The target is bacterial acyl carrier protein.

Target sequence: MSDIFEKVKTVVATQLDVETSAIVPEARFIEDLGADSLDTVELIMALEEEFGCEIPEDQAEQIKTVSDVVELLTSNAVSA

Starting minibinder sequence: SRERRAELAFVRRLGERFIRMAERALGNPEELRRIEALFEELGERRLRRHPSPEIRRIIDEHLRELRRLRNQ

All structures and binding effects here are predictions from computer models, not measurements.

The first mutant makes two swaps in binder helix 2, R34Q and E41I. R34 has no lasting contact with the target, while E41 rests against target L38. The predicted effect on binding is detrimental, so the starting design remains the parent, the best design so far on which each mutant is built. The model cannot place this mutant reliably, which leaves no contacts to tell the two swaps apart.

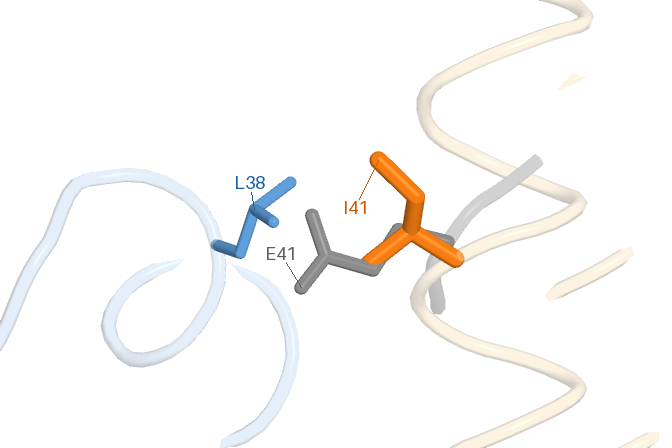
Binder swap E41I beside target L38, with the old side chain gray, the new one orange and the target blue. These views use one predicted model apiece and draw its polar contacts as dashes; the description keeps to bonds found in a majority of the models.

Next come F10M in helix 1 and L38F in helix 2. Binder F10 lies against target M45, and binder L38 meets the target's own L38. Put simply, the pair is expected to make this binder stick far less tightly. No dependable binding mode emerges. Losing a flat ring at position 10 or adding one at 38 could each disturb a hydrophobic fit.

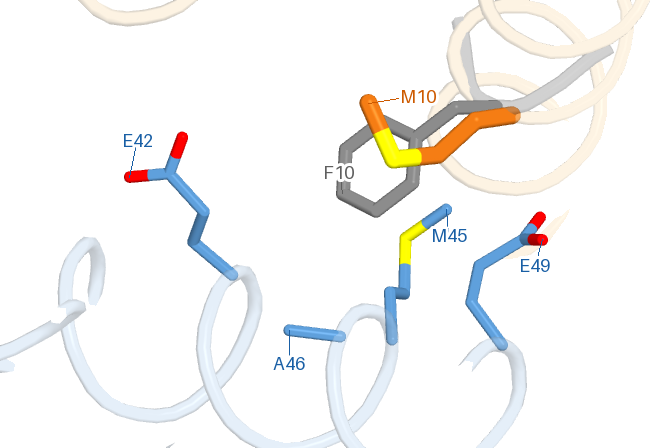
F10M, overlaid on the parent's pose, near target E42, M45, A46 and E49.

R24M replaces a helix 1 arginine that forms a salt bridge with target E61, while L38V and L42V shorten helix 2 leucines. Both leucines touch target L38, and L42 also reaches target E42. This mutant should bind much less avidly than the parent. Its placement is uncertain, but removing a charge pair while shortening the hydrophobic side chains may leave too little to hold it.

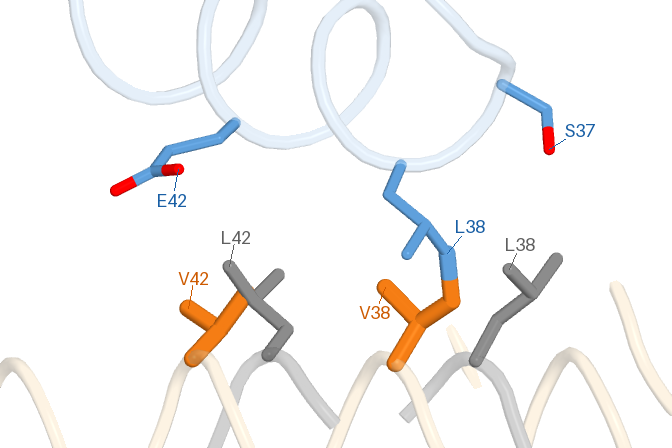
Binder swaps L42V and L38V with target S37, L38 and E42.

F18L changes the helix 1 ring that covers target V41, and R46H changes a helix 2 arginine paired with target E42. Compared with the parent, the binder carrying both shows a predicted loss of affinity. Both new side chains have less reach, but without a trustworthy structure the loss cannot be assigned to either.

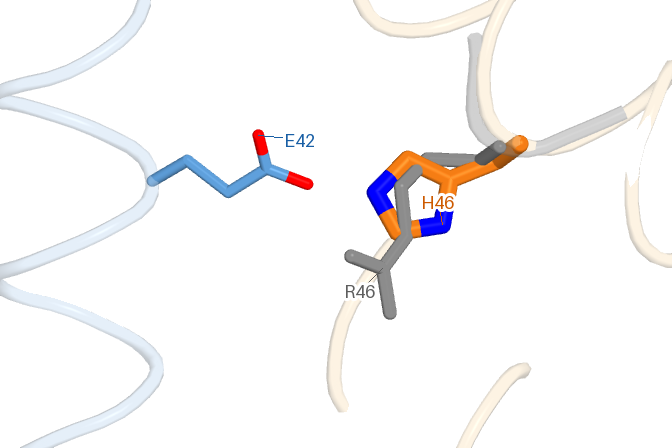
R46H, overlaid on the parent's pose, beside target E42.

F18I and M21K both lie in helix 1, where F18 contacts target V41 and M21 leans on target E57. Together they yield a looser binder in the prediction. Lysine near glutamate looks attractive on paper, yet the model settles on no clear arrangement. Lost nonpolar surface at either position is a possible cause.

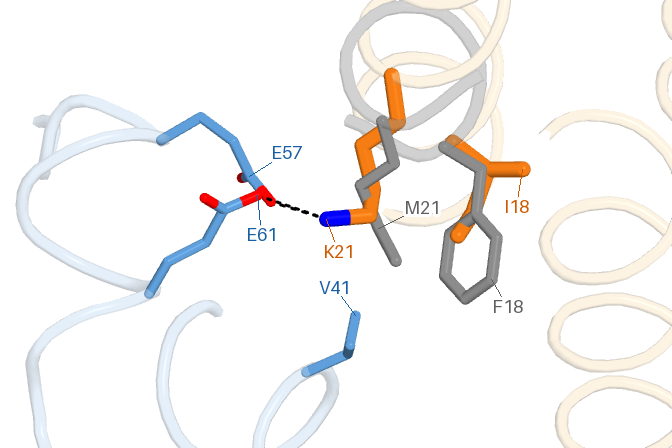
M21K and F18I with target V41, E57 and E61.

R13N and R45M each remove an arginine. In helix 1, R13 hydrogen-bonds to the backbone of target M45 and pairs with target E48 and E49. In helix 2, R45 pairs with target D39 and lies along target L38. The computed effect on binding is strongly detrimental. No reliable complex forms in the model, plausibly because neutral side chains cannot replace salt bridges on so acidic a surface.

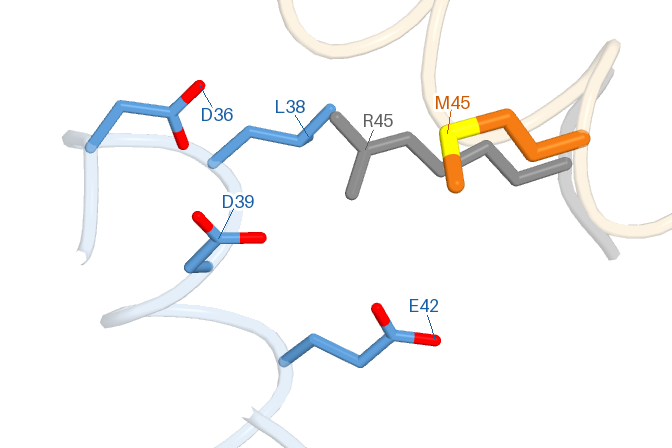
R45M, overlaid on the parent's pose, near target D36, L38, D39 and E42.

L38F now appears alone, altering the binder leucine that touches target L38. This one swap is predicted to make the binder stick far less tightly. The mutant cannot be positioned with confidence, and a likely reading is that a rigid aromatic ring is too bulky here. L38F could therefore account for the earlier loss with F10M, whose own effect stays unknown.

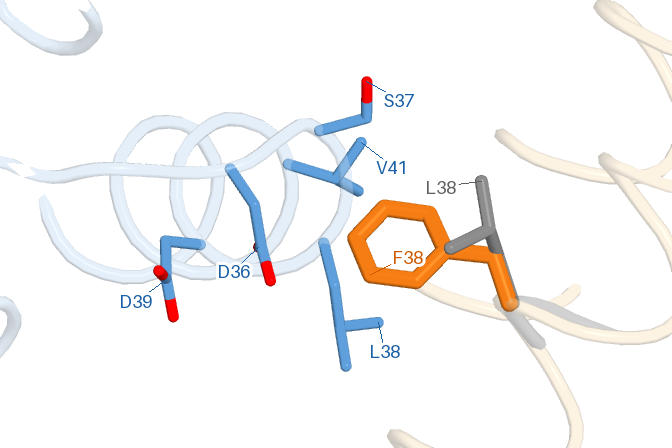
Binder swap L38F, overlaid on the parent's pose, near target D36, S37, L38, D39 and V41.

L14W and R17W put tryptophans into helix 1. Both original residues touch target M45, and R17 also forms salt bridges with target E48 and E57 and a hydrogen bond to the backbone of target I55. The mutant should bind less avidly than the parent. Its contacts are unresolved, though tryptophan cannot supply arginine's charge, and the large rings may crowd each other.

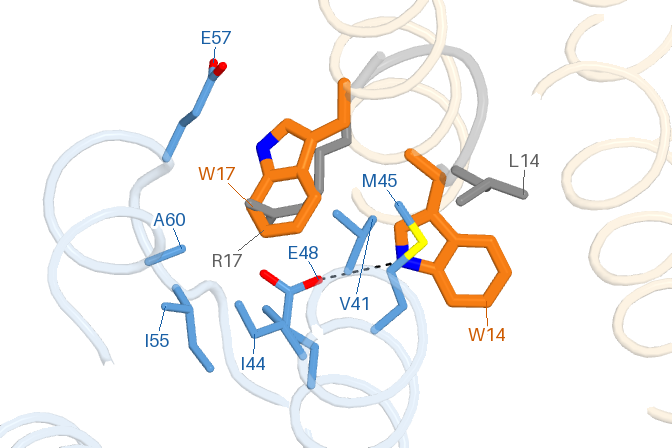
R17W and L14W among target V41, I44, M45, E48, I55, E57 and A60.

L14R puts a charge where the binder meets target M45, and comes with L38F opposite target L38. Relative to the parent, this binder shows a large loss of computed affinity. Again there is no credible bound structure. Since L38F alone is so costly, the result says little about arginine at position 14.

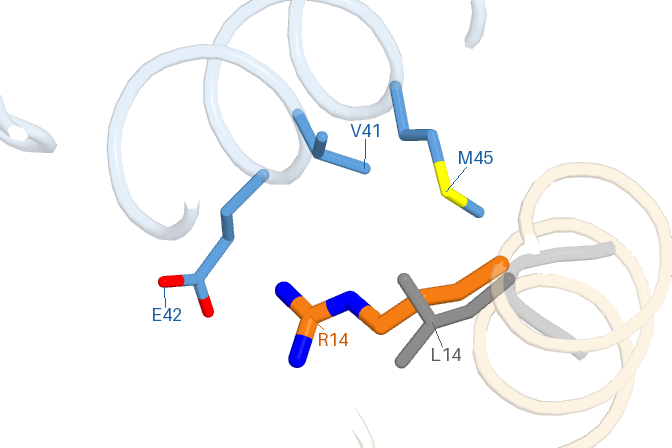
L14R, overlaid on the parent's pose, near target V41, E42 and M45.

E41Q turns the helix 2 glutamate beside target L38 into its neutral amide. This swap yields a tighter predicted binder, which becomes the parent. Q41 touches the same leucine, so the contacts do not explain the gain. Removing a negative charge probably eases repulsion from the acidic target. E41I also removed that charge, so either glutamine's shape and polarity matter too, or R34Q caused that earlier loss.

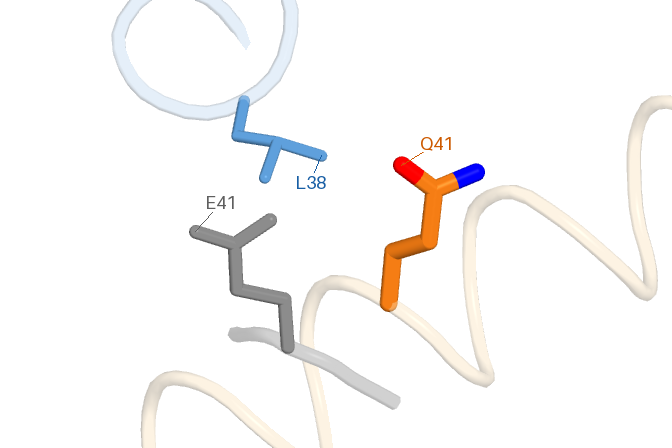
E41Q beside target L38.

L14F and R20H both change helix 1, where L14 sits against target M45 and R20 has no consistent partner. Their modelled effect on binding is severely detrimental. The mutant finds no convincing placement. A ring at position 14 may be too large for the space, although R20H cannot be ruled out.

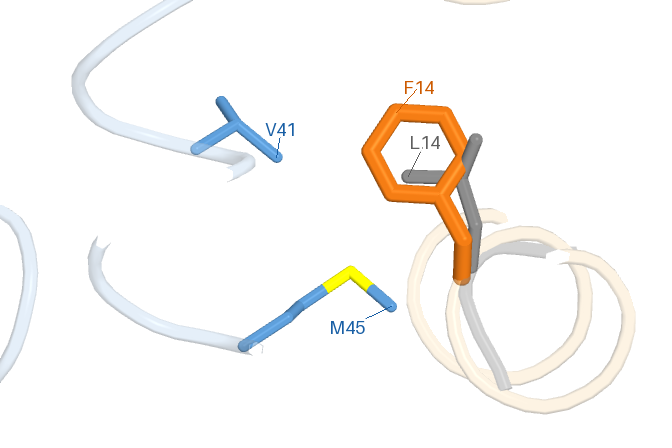
L14F, overlaid on the parent's pose, near target V41 and M45.

M21R changes the helix 1 methionine lying against target E57. In short, the binder is expected to stick less tightly. R21 does form a salt bridge with E57, and binder R13 gains a contact with target E49. However, R13 loses its bridge to target E48, and binder L38 parts from target L38. The new charge pair seems to come at the expense of the fit elsewhere.

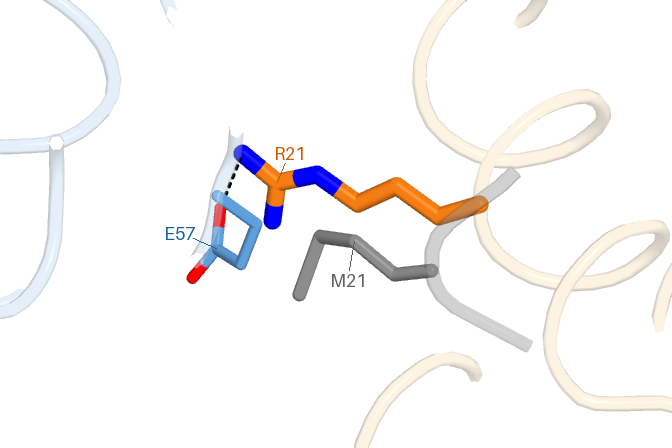
M21R beside target E57.

F10W enlarges the helix 1 ring, which in this parent touches target E42 and M45, while Q41E restores the glutamate next to target L38. The mutant should bind less avidly than the parent. Both positions keep their partners. Because Q41E undoes a swap that helped by itself, the restored charge is the likelier cause, and it may mask whatever tryptophan does.

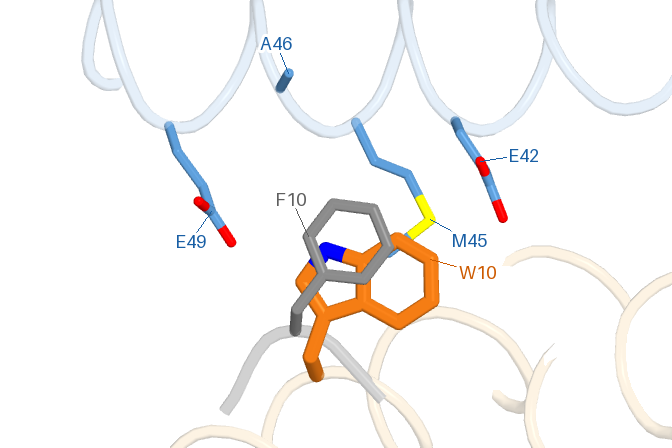
F10W with target E42, M45, A46 and E49.

F10W is next combined with R2P and L42A. R2, at the start of helix 1, has no regular target contact; F10 meets target E42 and M45; and L42, in helix 2, touches target L38, V41 and E42. Compared with the parent, this binder shows a predicted gain in affinity, and all three swaps are carried forward. W10 keeps the old ring's partners and adds target A46, while P2 stays out of the interface. A42 touches only target L38, and binder R49 loses its salt bridge to target E42. A broader ring on one helix and a smaller side chain on the other may let the binder seat better, but no swap can claim the credit alone.

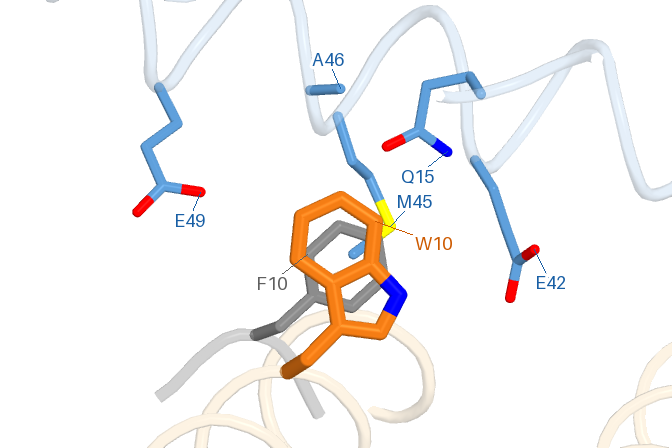
F10W with target Q15, E42, M45, A46 and E49.

R13M and A42G follow. Binder R13 lies against target M45, hydrogen-bonds to its backbone and pairs with target E49, while binder A42 touches target L38. These swaps yield a much looser binder in the model, with no well-defined bound position. Methionine lacks arginine's charged, hydrogen-bonding tip, and glycine both removes the remaining side chain and tends to destabilize helices, so either could be responsible.

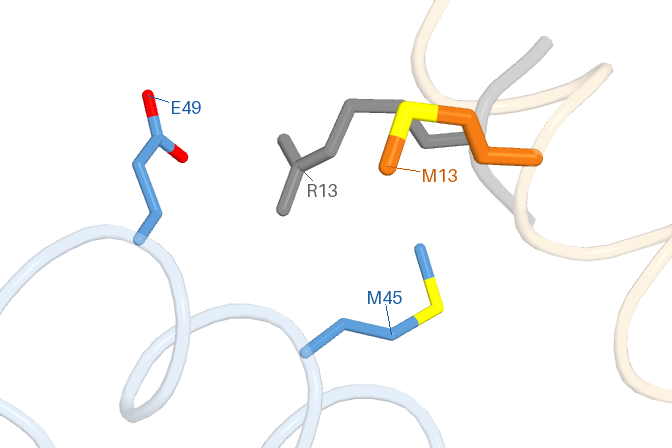
R13M with target M45 and E49.

R46H returns, now with N71A. R46 in helix 2 forms a salt bridge with target E42, and N71 in helix 3 makes no persistent contact. The predicted effect on binding is favorable, and this mutant becomes the parent. H46 hydrogen-bonds to target E42, and A71 remains unengaged. Binder L14 now also touches target E42, and binder R17 settles against target E57. Histidine's shorter reach may allow a closer fit, though N71A could contribute indirectly. The earlier loss with R46H may thus reflect F18L or the different parent.

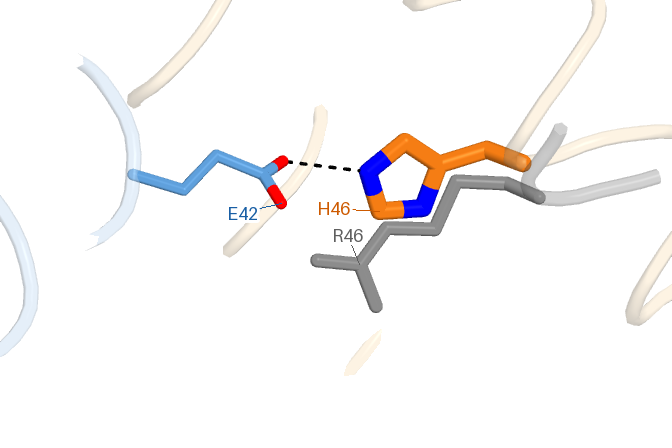
R46H beside target E42.

R17H and F18I alter neighbors in helix 1. R17 lies against target M45 and E57, pairs with target E48 and E57, and hydrogen-bonds to the backbone of target I55; F18 covers target V41. This mutant should bind far less avidly than the parent. H17 touches target V41 and M45 but makes none of arginine's polar links, and I18 moves to target L38. Binder W10 and L14 pick up target E49 and L38 respectively, while binder R13 loses its backbone hydrogen bond and binder M21 and R24 leave target E57. The helix appears to slip when these anchors are changed together.

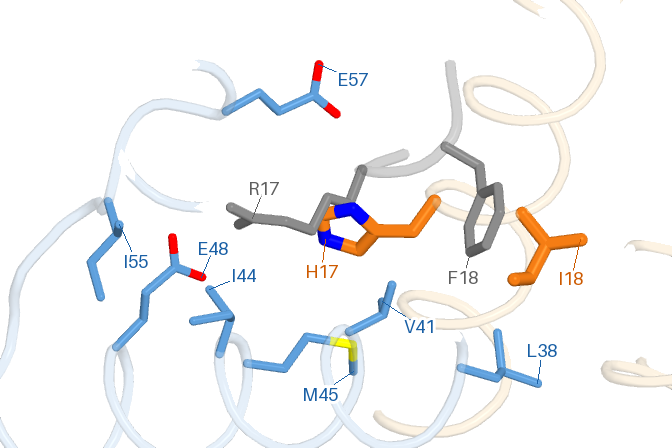
R17H and F18I among target L38, V41, I44, M45, E48, I55 and E57.

I19V trims a helix 1 residue with no stable target contact. Compared with the parent, the mutant shows essentially no change in predicted affinity, and the swap is not kept. V19 likewise stays clear of the target, which probably explains the tolerance. Binder R17 loses its close packing against target E57 at no evident cost.

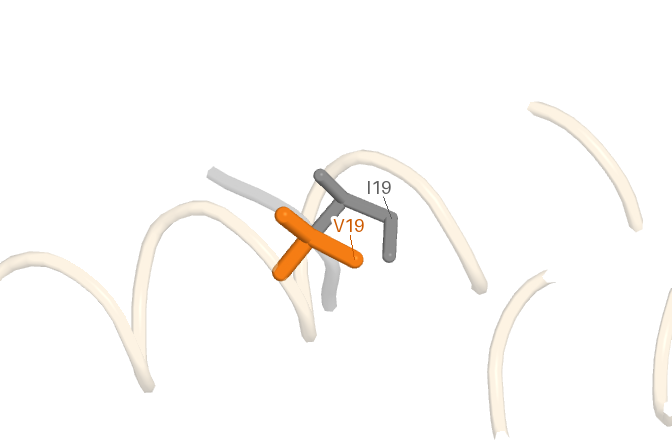
I19V, with no target residue near enough to be drawn.

The best design overall carries R2P, F10W, E41Q, L42A, R46H and N71A. It is predicted to bind far better than the starting design, and its interface is modelled with confidence.

Final sequence: SPERRAELAWVRRLGERFIRMAERALGNPEELRRIEALFEQAGERHLRRHPSPEIRRIIDEHLRELRRLRAQ

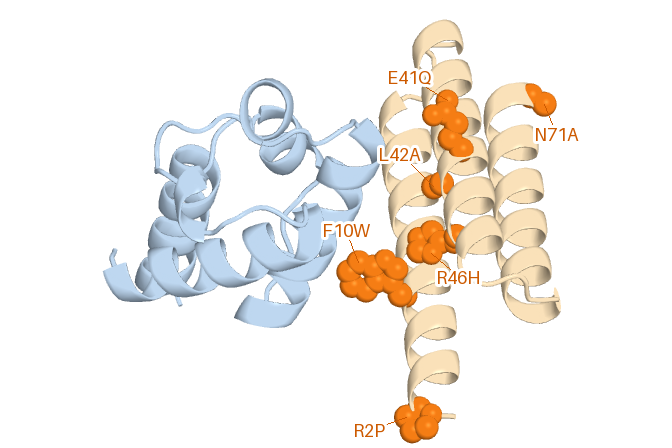
The whole final complex, with the target pale blue, the binder pale orange and side chains that differ from the start shown as orange spheres.

The predictions favor a binder that covers the target's hydrophobic L38, V41 and M45 and meets the surrounding acids with arginines. On binder helix 1, that means a broad aromatic ring at position 10 over target E42, M45 and A46, leucine at 14 against target M45, phenylalanine at 18 on target V41, and methionine at 21 beside target E57. Binder R13 and R17 combine hydrogen bonds to the target backbone with salt bridges to target E48, E49 and E57 between them, while binder R20 and R24 pair with target E57 and E61 respectively.

On helix 2, the models favor leucine at 38 and a small alanine at 42 against target L38, arginine at 45 for target D36 and D39, and a hydrogen-bonding histidine at 46 for target E42. Neutral glutamine is preferred at 41, even though it holds no regular contact in the final complex.

The clearest things to avoid, each supported by a single swap, are phenylalanine at binder position 38, arginine at 21 and a negative charge at 41. Combined swaps also argue, less directly, against replacing binder R13, R17 or R45, enlarging L14, shrinking F18 or putting glycine at 42.